The target is a bacterial type II toxin-antitoxin system RelE/ParE family toxin.

Target sequence: MYKLVVTELAHQDLDSIISYIAIQLANPTAASDFLYEVDKCYSYLKSNPEMYSKCNYSRLEKEDYHKAVIKNYILVYKVDESNKTVIVLRFFYGAREYAKLL

Starting nanobody, numbered sequentially along the chain: QVQLVESGGGMVQPGGSLRLSCAASGFVFLVYYMSWVRRAPGKGPEWVSTISPFRSDTSYADSVKGRFTISRDNAKNTLYLQMNSLKPEDTALYYCARDLGDGDLDYIDHWGQGTQVTVSS

Folding the sequences together gives this model.
């Protein structure tokens, strides 16, 4: 069982996503559903951090970055094996925001 | 500014029960893991319990497992700790904590002021 850490930037990303879905899209049910899926994803990562694909591109692949897809969003994380810790780094909306890592 | 305000502490006899509350403000409560940590007289902090943002994952220190129950109400921005079958060893100052991890003292970034729980005859 791995430890899980969610960075401040990842929390800020989540805040923005939840606010967008609940307020701008006026869909609090979808915001709740999304958060539930994030909770489940966190549980999966703690149990099996290699469950999701590595990022396909560039120097980020060499640093062992991974991605998980949740609805229309991408969760980017890193695994620190020496400390047995999963570090959730960012949440991005789809391919457009994710491409900024490339 | 992040605020965490604990309440519900007090004096109770061994075997008794207390329910602690923590009112959170100044941040988006529902996206964070939240923890209870306690500090007994003359001792360092001890992790007690942690709950995930949407309540799907809870964890407890072995010393309280089966006796304490962590919960949260995301609509009210409130964290709770139900403490049953209290023992003198549970005497401590209990802190509500915002946790960047899932029960790791090193990743707690904000603490409340604490509420005192005293278990004695």
């Amino acid at each position: 069982m791995y430890k899980l850490v969610v960075t401040e930037l990842a929390h800020q990303d989540l805040d923005s996503i939840i606010s967008y879905i609940a307020i701008q899209l006026a869909n609090p049910t979808a915001a709740s559903d999304f958060l539930y899926e994030v909770d489940k994803c966190y549980s999966y990562l703690k149990s099996n951090p290699e469950m999701y694909s590595k990022c396909n591109y560039s120097r980020l692949e060499k640093e062992d970055y991974h991605k998980a897809v949740i609805k229309n969003y991408i969760l980017v994380y890193k695994v620190d094996e020496s400390n047995k810790t999963v570090i959730v780094l960012r949440f991005f909306y789809g391919a457009r925001e994710y491409a900024k890592l490339l | 500014q992040v605020q965490l305000v604990e309440s519900g502490g007090g004096m109770v006899q061994p075997g008794g029960s207390l329910r602690l509350s923590c009112a959170a403000s100044g941040f988006v409560f529902l996206v964070y893991y939240m923890s209870w940590v306690r500090r007994a007289p003359g001792k360092g902090p001890e992790w007690v319990s942690t709950i995930s943002p949407f309540r799907s994952d809870t964890s407890y220190a072995d010393s309280v497992k089966g006796r304490f129950t962590i919960s949260r109400d995301n609509a009210k921005n409130t964290l709770y700790l139900q403490m049953n079958s209290l023992k003198p060893e549970d005497t401590a100052l209990y802190y509500c904590a915002r946790d960047l991890g899932d029960g790791d003292l090193d990743y707690i970034d904000h603490w409340g002021q604490g509420t005192q729980v005293t278990v004695s005859s």

All structures and binding outcomes here are computed rather than measured.

The first mutant carries F54→V in the binder's CDR2, where the phenylalanine lies against target helix residues S32, L35, Y36 and D39 and makes a backbone hydrogen bond to D39. Is this mutant a stronger binder?

Prediction: No, it is a weaker binder, and the starting design remains the running best. The complex cannot be modelled reliably, but valine is probably too short to cover the same stretch of helix.

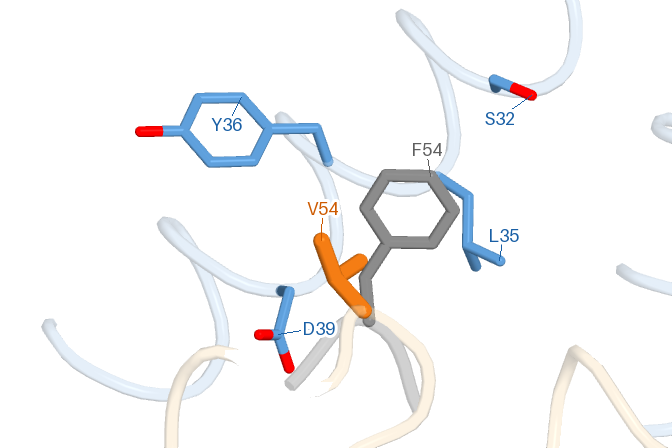
F54→V, with the old side chain in gray, the new one in orange and target S32, L35, Y36 and D39 in blue. Throughout, dashed lines are the polar contacts of just the one model drawn; the text goes by what most predictions agree on, which may be fewer bonds.

In CDR3, binder L100 forms a backbone-to-backbone hydrogen bond with target V6 and rests against target E8. What happens to affinity when L100→I is introduced?

Prediction: Affinity holds steady, and the running best keeps leucine. Isoleucine preserves the backbone bond and touches target H11 in place of E8, which looks like an even trade.

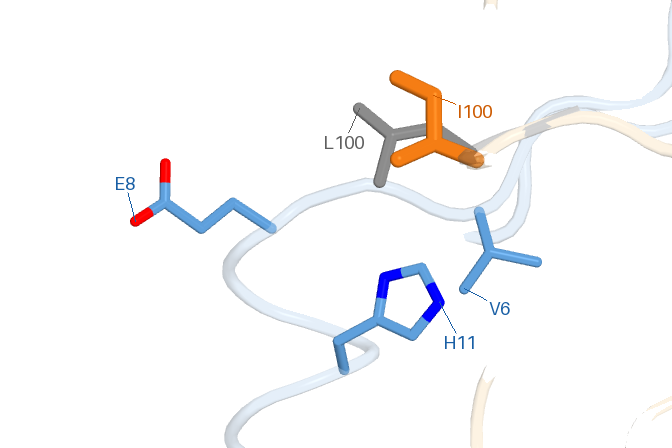
L100→I with target V6, E8 and H11.

Binder P53, in CDR2, only grazes target D39 and Y42. Would you keep the P53→Y mutant or drop it?

Prediction: Drop it; binding suffers badly. No dependable placement on the target emerges. Proline may shape the loop, or tyrosine may be too bulky this close to the helix. Light contact does not necessarily mean spare room.

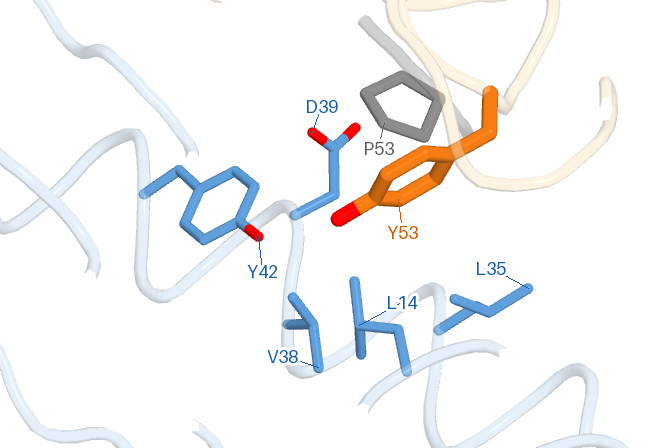
P53→Y with target L14, L35, V38, D39 and Y42.

In CDR1, binder V31 makes a hydrophobic contact with L14 on a target helix. Does V31→R hurt binding?

Prediction: Yes, it hurts binding severely, and valine stays. Where the arginine would lie is uncertain. A long, charged side chain is probably hard to accommodate where a compact, nonpolar one meets a leucine.

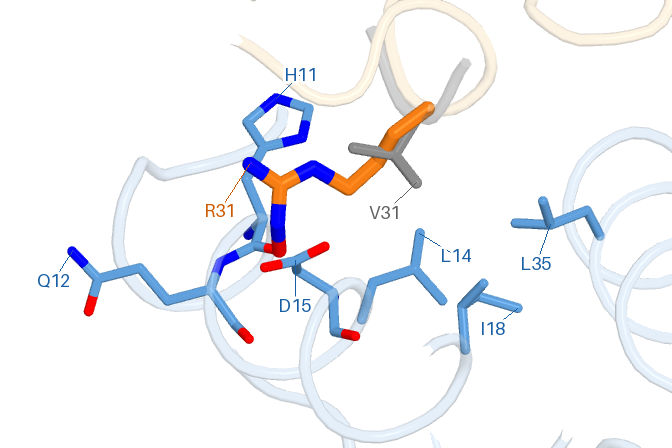
V31→R with target H11, Q12, L14, D15, I18 and L35.

Binder D57, in CDR2, forms a salt bridge with target K46. How does D57→Y compare with the running best?

Prediction: It probably underperforms by a wide margin and is set aside. Its modelled contacts are too uncertain to read. Tyrosine removes the negative charge and adds a large ring, and this mutant cannot separate the two effects.

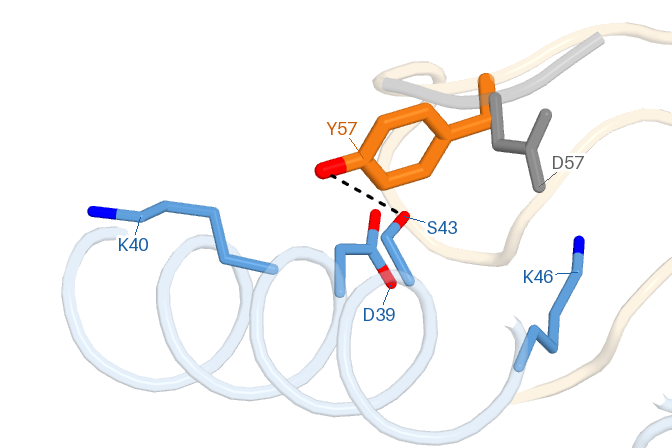
D57→Y with target D39, K40, S43 and K46.

The change L100→M returns to the CDR3 leucine that touches target E8 and pairs with the backbone of target V6. Is this mutant a stronger binder?

Prediction: Yes, stronger, and it becomes the running best. Methionine keeps the backbone bond and reaches both E8 and H11 on the target, whereas leucine favors E8 and isoleucine H11. Its longer, unbranched chain seems better able to span this patch.

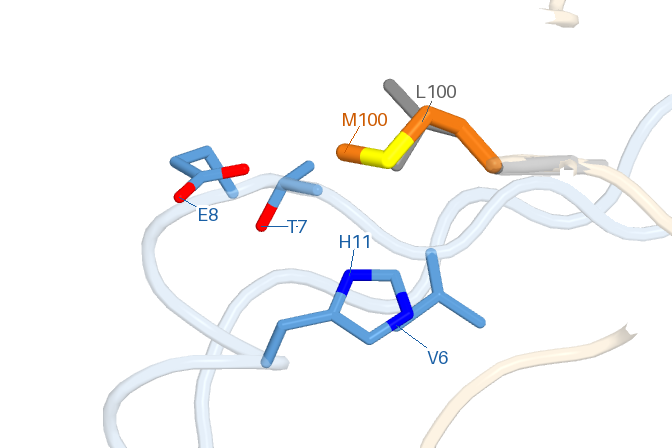
L100→M with target V6, T7, E8 and H11.

Binder D102, in CDR3, lies against target L4, hydrogen bonds to its backbone through both main chain and side chain, and forms a salt bridge with target K46. What happens to affinity with D102→Y?

Prediction: Affinity falls sharply, so aspartate stays. The mutant has no convincing bound structure. Tyrosine cannot form the salt bridge, and its hydroxyl probably sits too far out to replace the side-chain hydrogen bond.

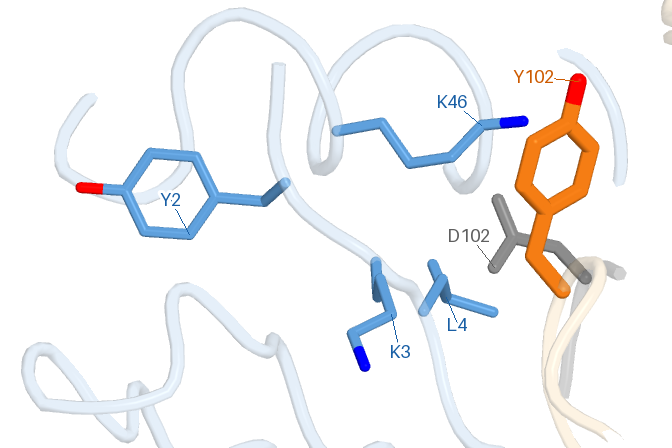
D102→Y with target Y2, K3, L4 and K46.

In CDR2, binder S56 touches target D39 and hydrogen bonds to it through both backbone and hydroxyl. Would you keep the S56→D mutant or drop it?

Prediction: Drop it; binding suffers greatly. Although the new geometry is unresolved, charge repulsion is a likely cause, since the change puts a carboxylate right beside that of target D39.

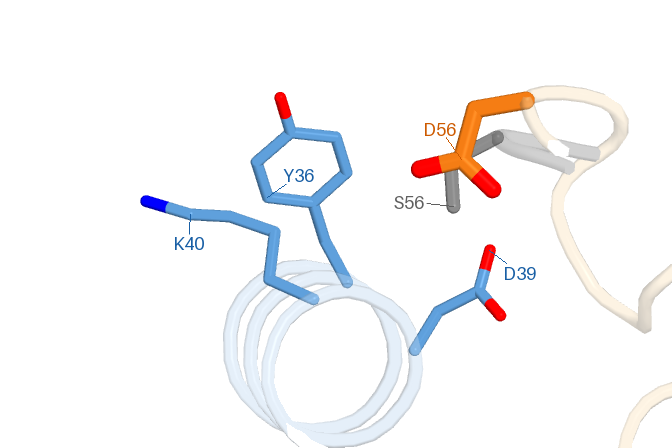
S56→D with target Y36, D39 and K40.

The change V31→Y puts an aromatic ring in place of the CDR1 valine that touches target L14. Does it hurt binding?

Prediction: Yes, it hurts a great deal, and the change is discarded. The binder cannot be placed with any certainty. Tyrosine is uncharged yet fares poorly like arginine, which suggests that size is a problem they share.

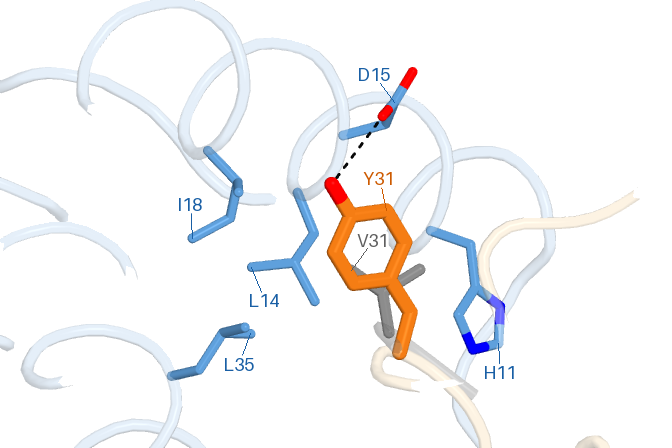
V31→Y with target H11, L14, D15, I18 and L35.

At the same position against target L14, V31→I lengthens the binder's side chain by one carbon. How does this mutant compare with the running best?

Prediction: It probably outperforms it, and I31 is carried forward with M100. Isoleucine retains target L14 and also reaches H11 and D15 along the helix. The site appears to have room for a modest aliphatic extension, though not for arginine or tyrosine.

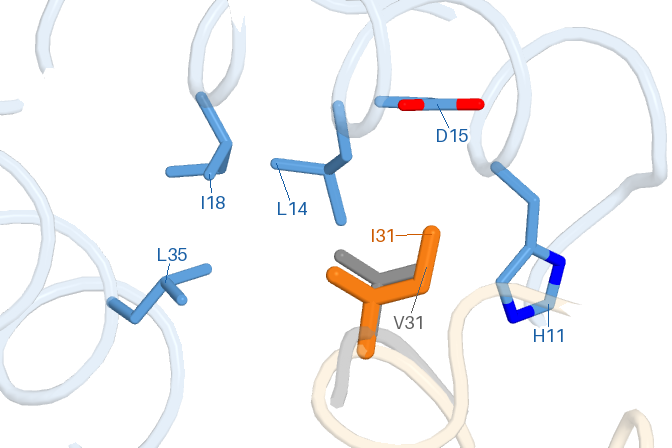
V31→I with target H11, L14, D15, I18 and L35.

Binder G101, in CDR3, makes only glancing contact with target strand residues L4 and V5. Is the G101→S mutant a stronger binder?

Prediction: Yes, stronger, and S101 joins the running best. Serine hydrogen bonds to the backbone of target L4, and binder D104 now settles against target K3. A small polar side chain may help seat the loop along the strand, and replacing glycine may also steady it.

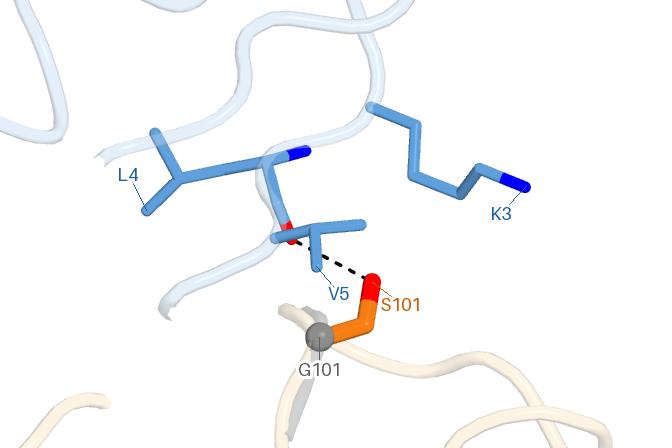
G101→S with target K3, L4 and V5.

Farther along CDR3, binder D106 has no lasting contact with the target. What happens to affinity when D106→E is introduced?

Prediction: Affinity holds steady, and the running best keeps aspartate. Glutamate does not engage the target either. Keeping the same charge away from the contact surface presumably leaves the interface undisturbed.

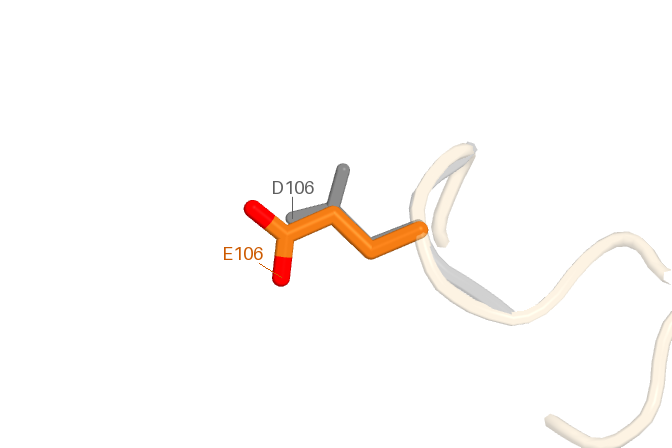
D106→E, with no target residue near enough to be drawn.

The change F54→K replaces the CDR2 ring that covers target S32, L35, Y36 and D39. Would you keep this mutant or drop it?

Prediction: Drop it; binding suffers. Lysine still lies along target L35, Y36 and D39, keeps the backbone bond to D39 and adds a hydrogen bond to S32. Binder I31 gains contact with target L35, while binder R55 loses its backbone bond to D39. Together with the valine result, this suggests that a broad aromatic face is worth more here than a new polar contact.

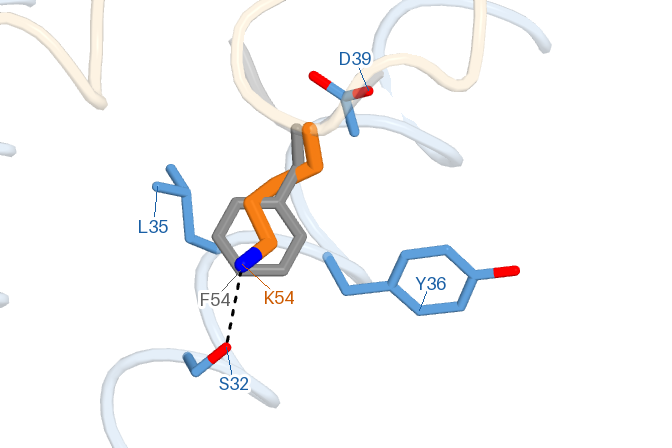
F54→K with target S32, L35, Y36 and D39.

In CDR3 of the running best, S101 hydrogen bonds to the backbone of target L4. Does S101→M hurt binding?

Prediction: Yes, it hurts binding severely, and serine stays. No trustworthy arrangement of the complex results. Glycine also lacks a hydroxyl and is tolerated, so methionine's bulk is the likelier problem, perhaps pushing CDR3 away from the target strand.

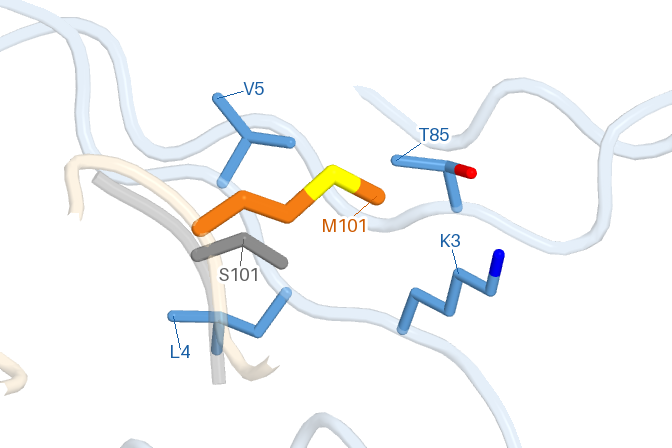
S101→M with target K3, L4, V5 and T85.

The change S56→G removes the side chain of the CDR2 serine that touches target D39 and bonds to it through backbone and hydroxyl. How does this mutant compare with the running best?

Prediction: It probably outperforms it, and G56 is carried forward. Glycine hardly contacts D39, but binder R55 now lies against target Y36, D39 and K40. Meanwhile, binder F54 loses its packing with D39, and binder D57 loses its salt bridge with target K46. Glycine's backbone freedom may let the loop resettle so that the arginine's contacts outweigh these losses.

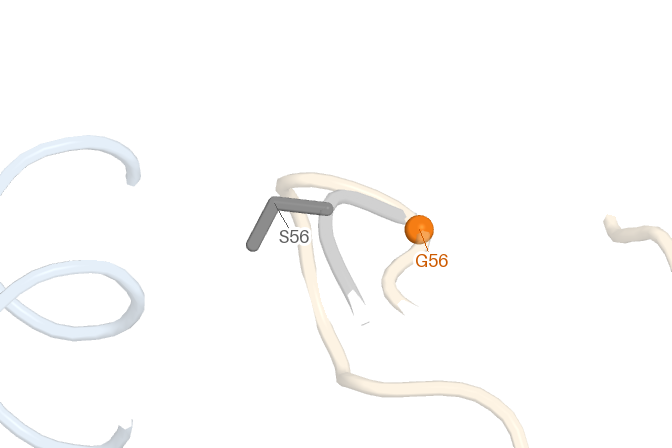
S56→G, with the old binder laid onto the new pose and no target residue near enough to be drawn.

Binder R55, in CDR2, now rests on target Y36, D39 and K40 and makes a backbone hydrogen bond to D39. Is the R55→E mutant a stronger binder?

Prediction: No, it is a far weaker binder, so arginine stays. Glutamate makes no consistent contact with the target. Binder F54 also loses target S32 and binder Y107 loses target K3, although binder S101 regains a bond to the target L4 backbone. Repulsion from D39 plausibly drives the glutamate off the helix.

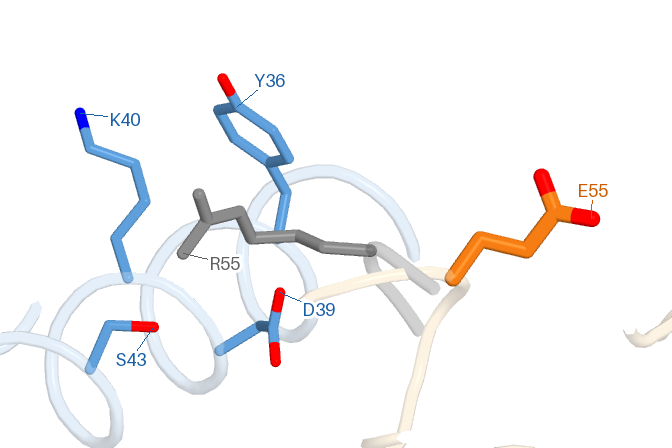
R55→E with target Y36, D39, K40 and S43.

In CDR1, binder Y32 sits against target H11. What happens to affinity when Y32→K is introduced?

Prediction: Affinity falls steeply, and tyrosine is retained. The modelled complex is too uncertain to show why. A flexible, charged lysine is probably a poor substitute for a flat ring against histidine, and the ring may also support the binder's own loops.

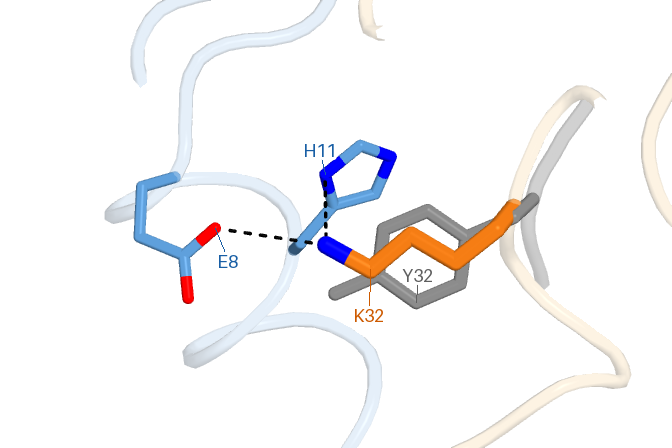
Y32→K with target E8 and H11.

The change D102→G removes the CDR3 side chain that contacts target L4 and K46, hydrogen bonding to the backbone of the former and forming a salt bridge with the latter. Would you keep this mutant or drop it?

Prediction: Drop it; binding suffers greatly. Glycine only brushes L4, and even the backbone-to-backbone bond disappears. Since both tyrosine and glycine are costly here, the site seems to depend on aspartate's combination of short reach and negative charge.

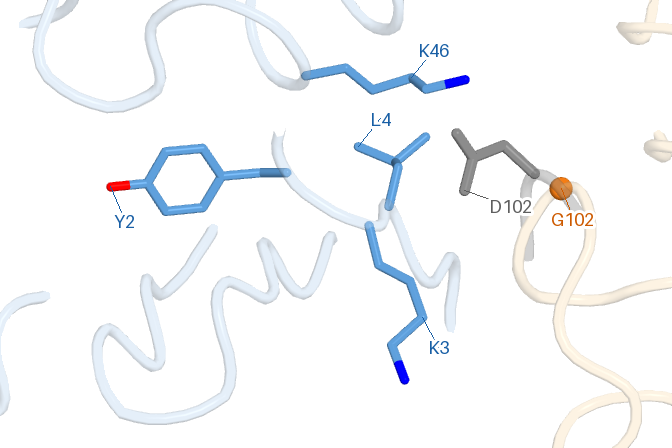
D102→G with target Y2, K3, L4 and K46.

The best design of the series carries V31→I/S56→G/L100→M/G101→S. It is predicted to bind far better than the starting design, and its interface is modelled with confidence.

Its sequence: QVQLVESGGGMVQPGGSLRLSCAASGFVFLIYYMSWVRRAPGKGPEWVSTISPFRGDTSYADSVKGRFTISRDNAKNTLYLQMNSLKPEDTALYYCARDMSDGDLDYIDHWGQGTQVTVSS

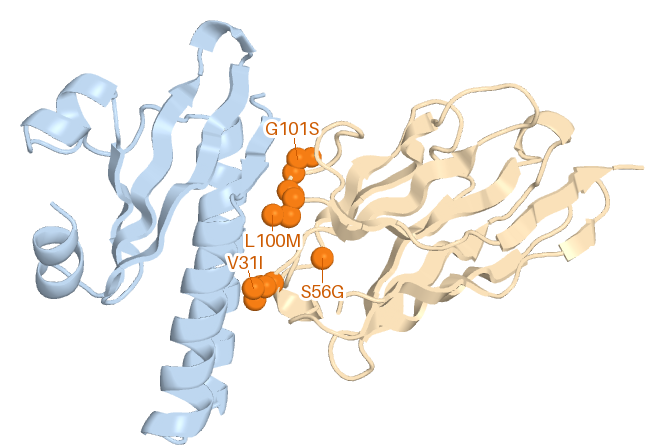
The whole final complex, with the target in pale blue, the binder in pale orange and the side chains that differ from the start as orange spheres.

Along the target's strand, the predictions favor a CDR3 that pairs its backbone with L4 and V6. Binder position 100 does best with methionine, which spans target E8 and H11. Position 101 suits a small serine, which in the final model touches target V5, so its hydrogen bond to L4 may not be the whole benefit. Position 102 favors aspartate, linking the L4 backbone with target K46. Salt bridges from binder R98 to target E8 and from binder D104 to target K3 are also modelled, though untested by any mutant.

Against the target's helices, the predictions favor isoleucine at binder position 31, beside target L14, and aromatic rings at 32 and 54, against target H11 and the L35 and Y36 patch respectively. Around target D39, the preferred CDR2 has proline at 53, arginine at 55, glycine at 56 and aspartate at 57, which in the final model hydrogen bonds to target S43.

The changes to avoid, by these predictions, are bulky side chains at binder positions 31, 53, 57, 101 and 102, acids at 55 and 56, and loss of the rings at 32 and 54 or the aspartate at 102.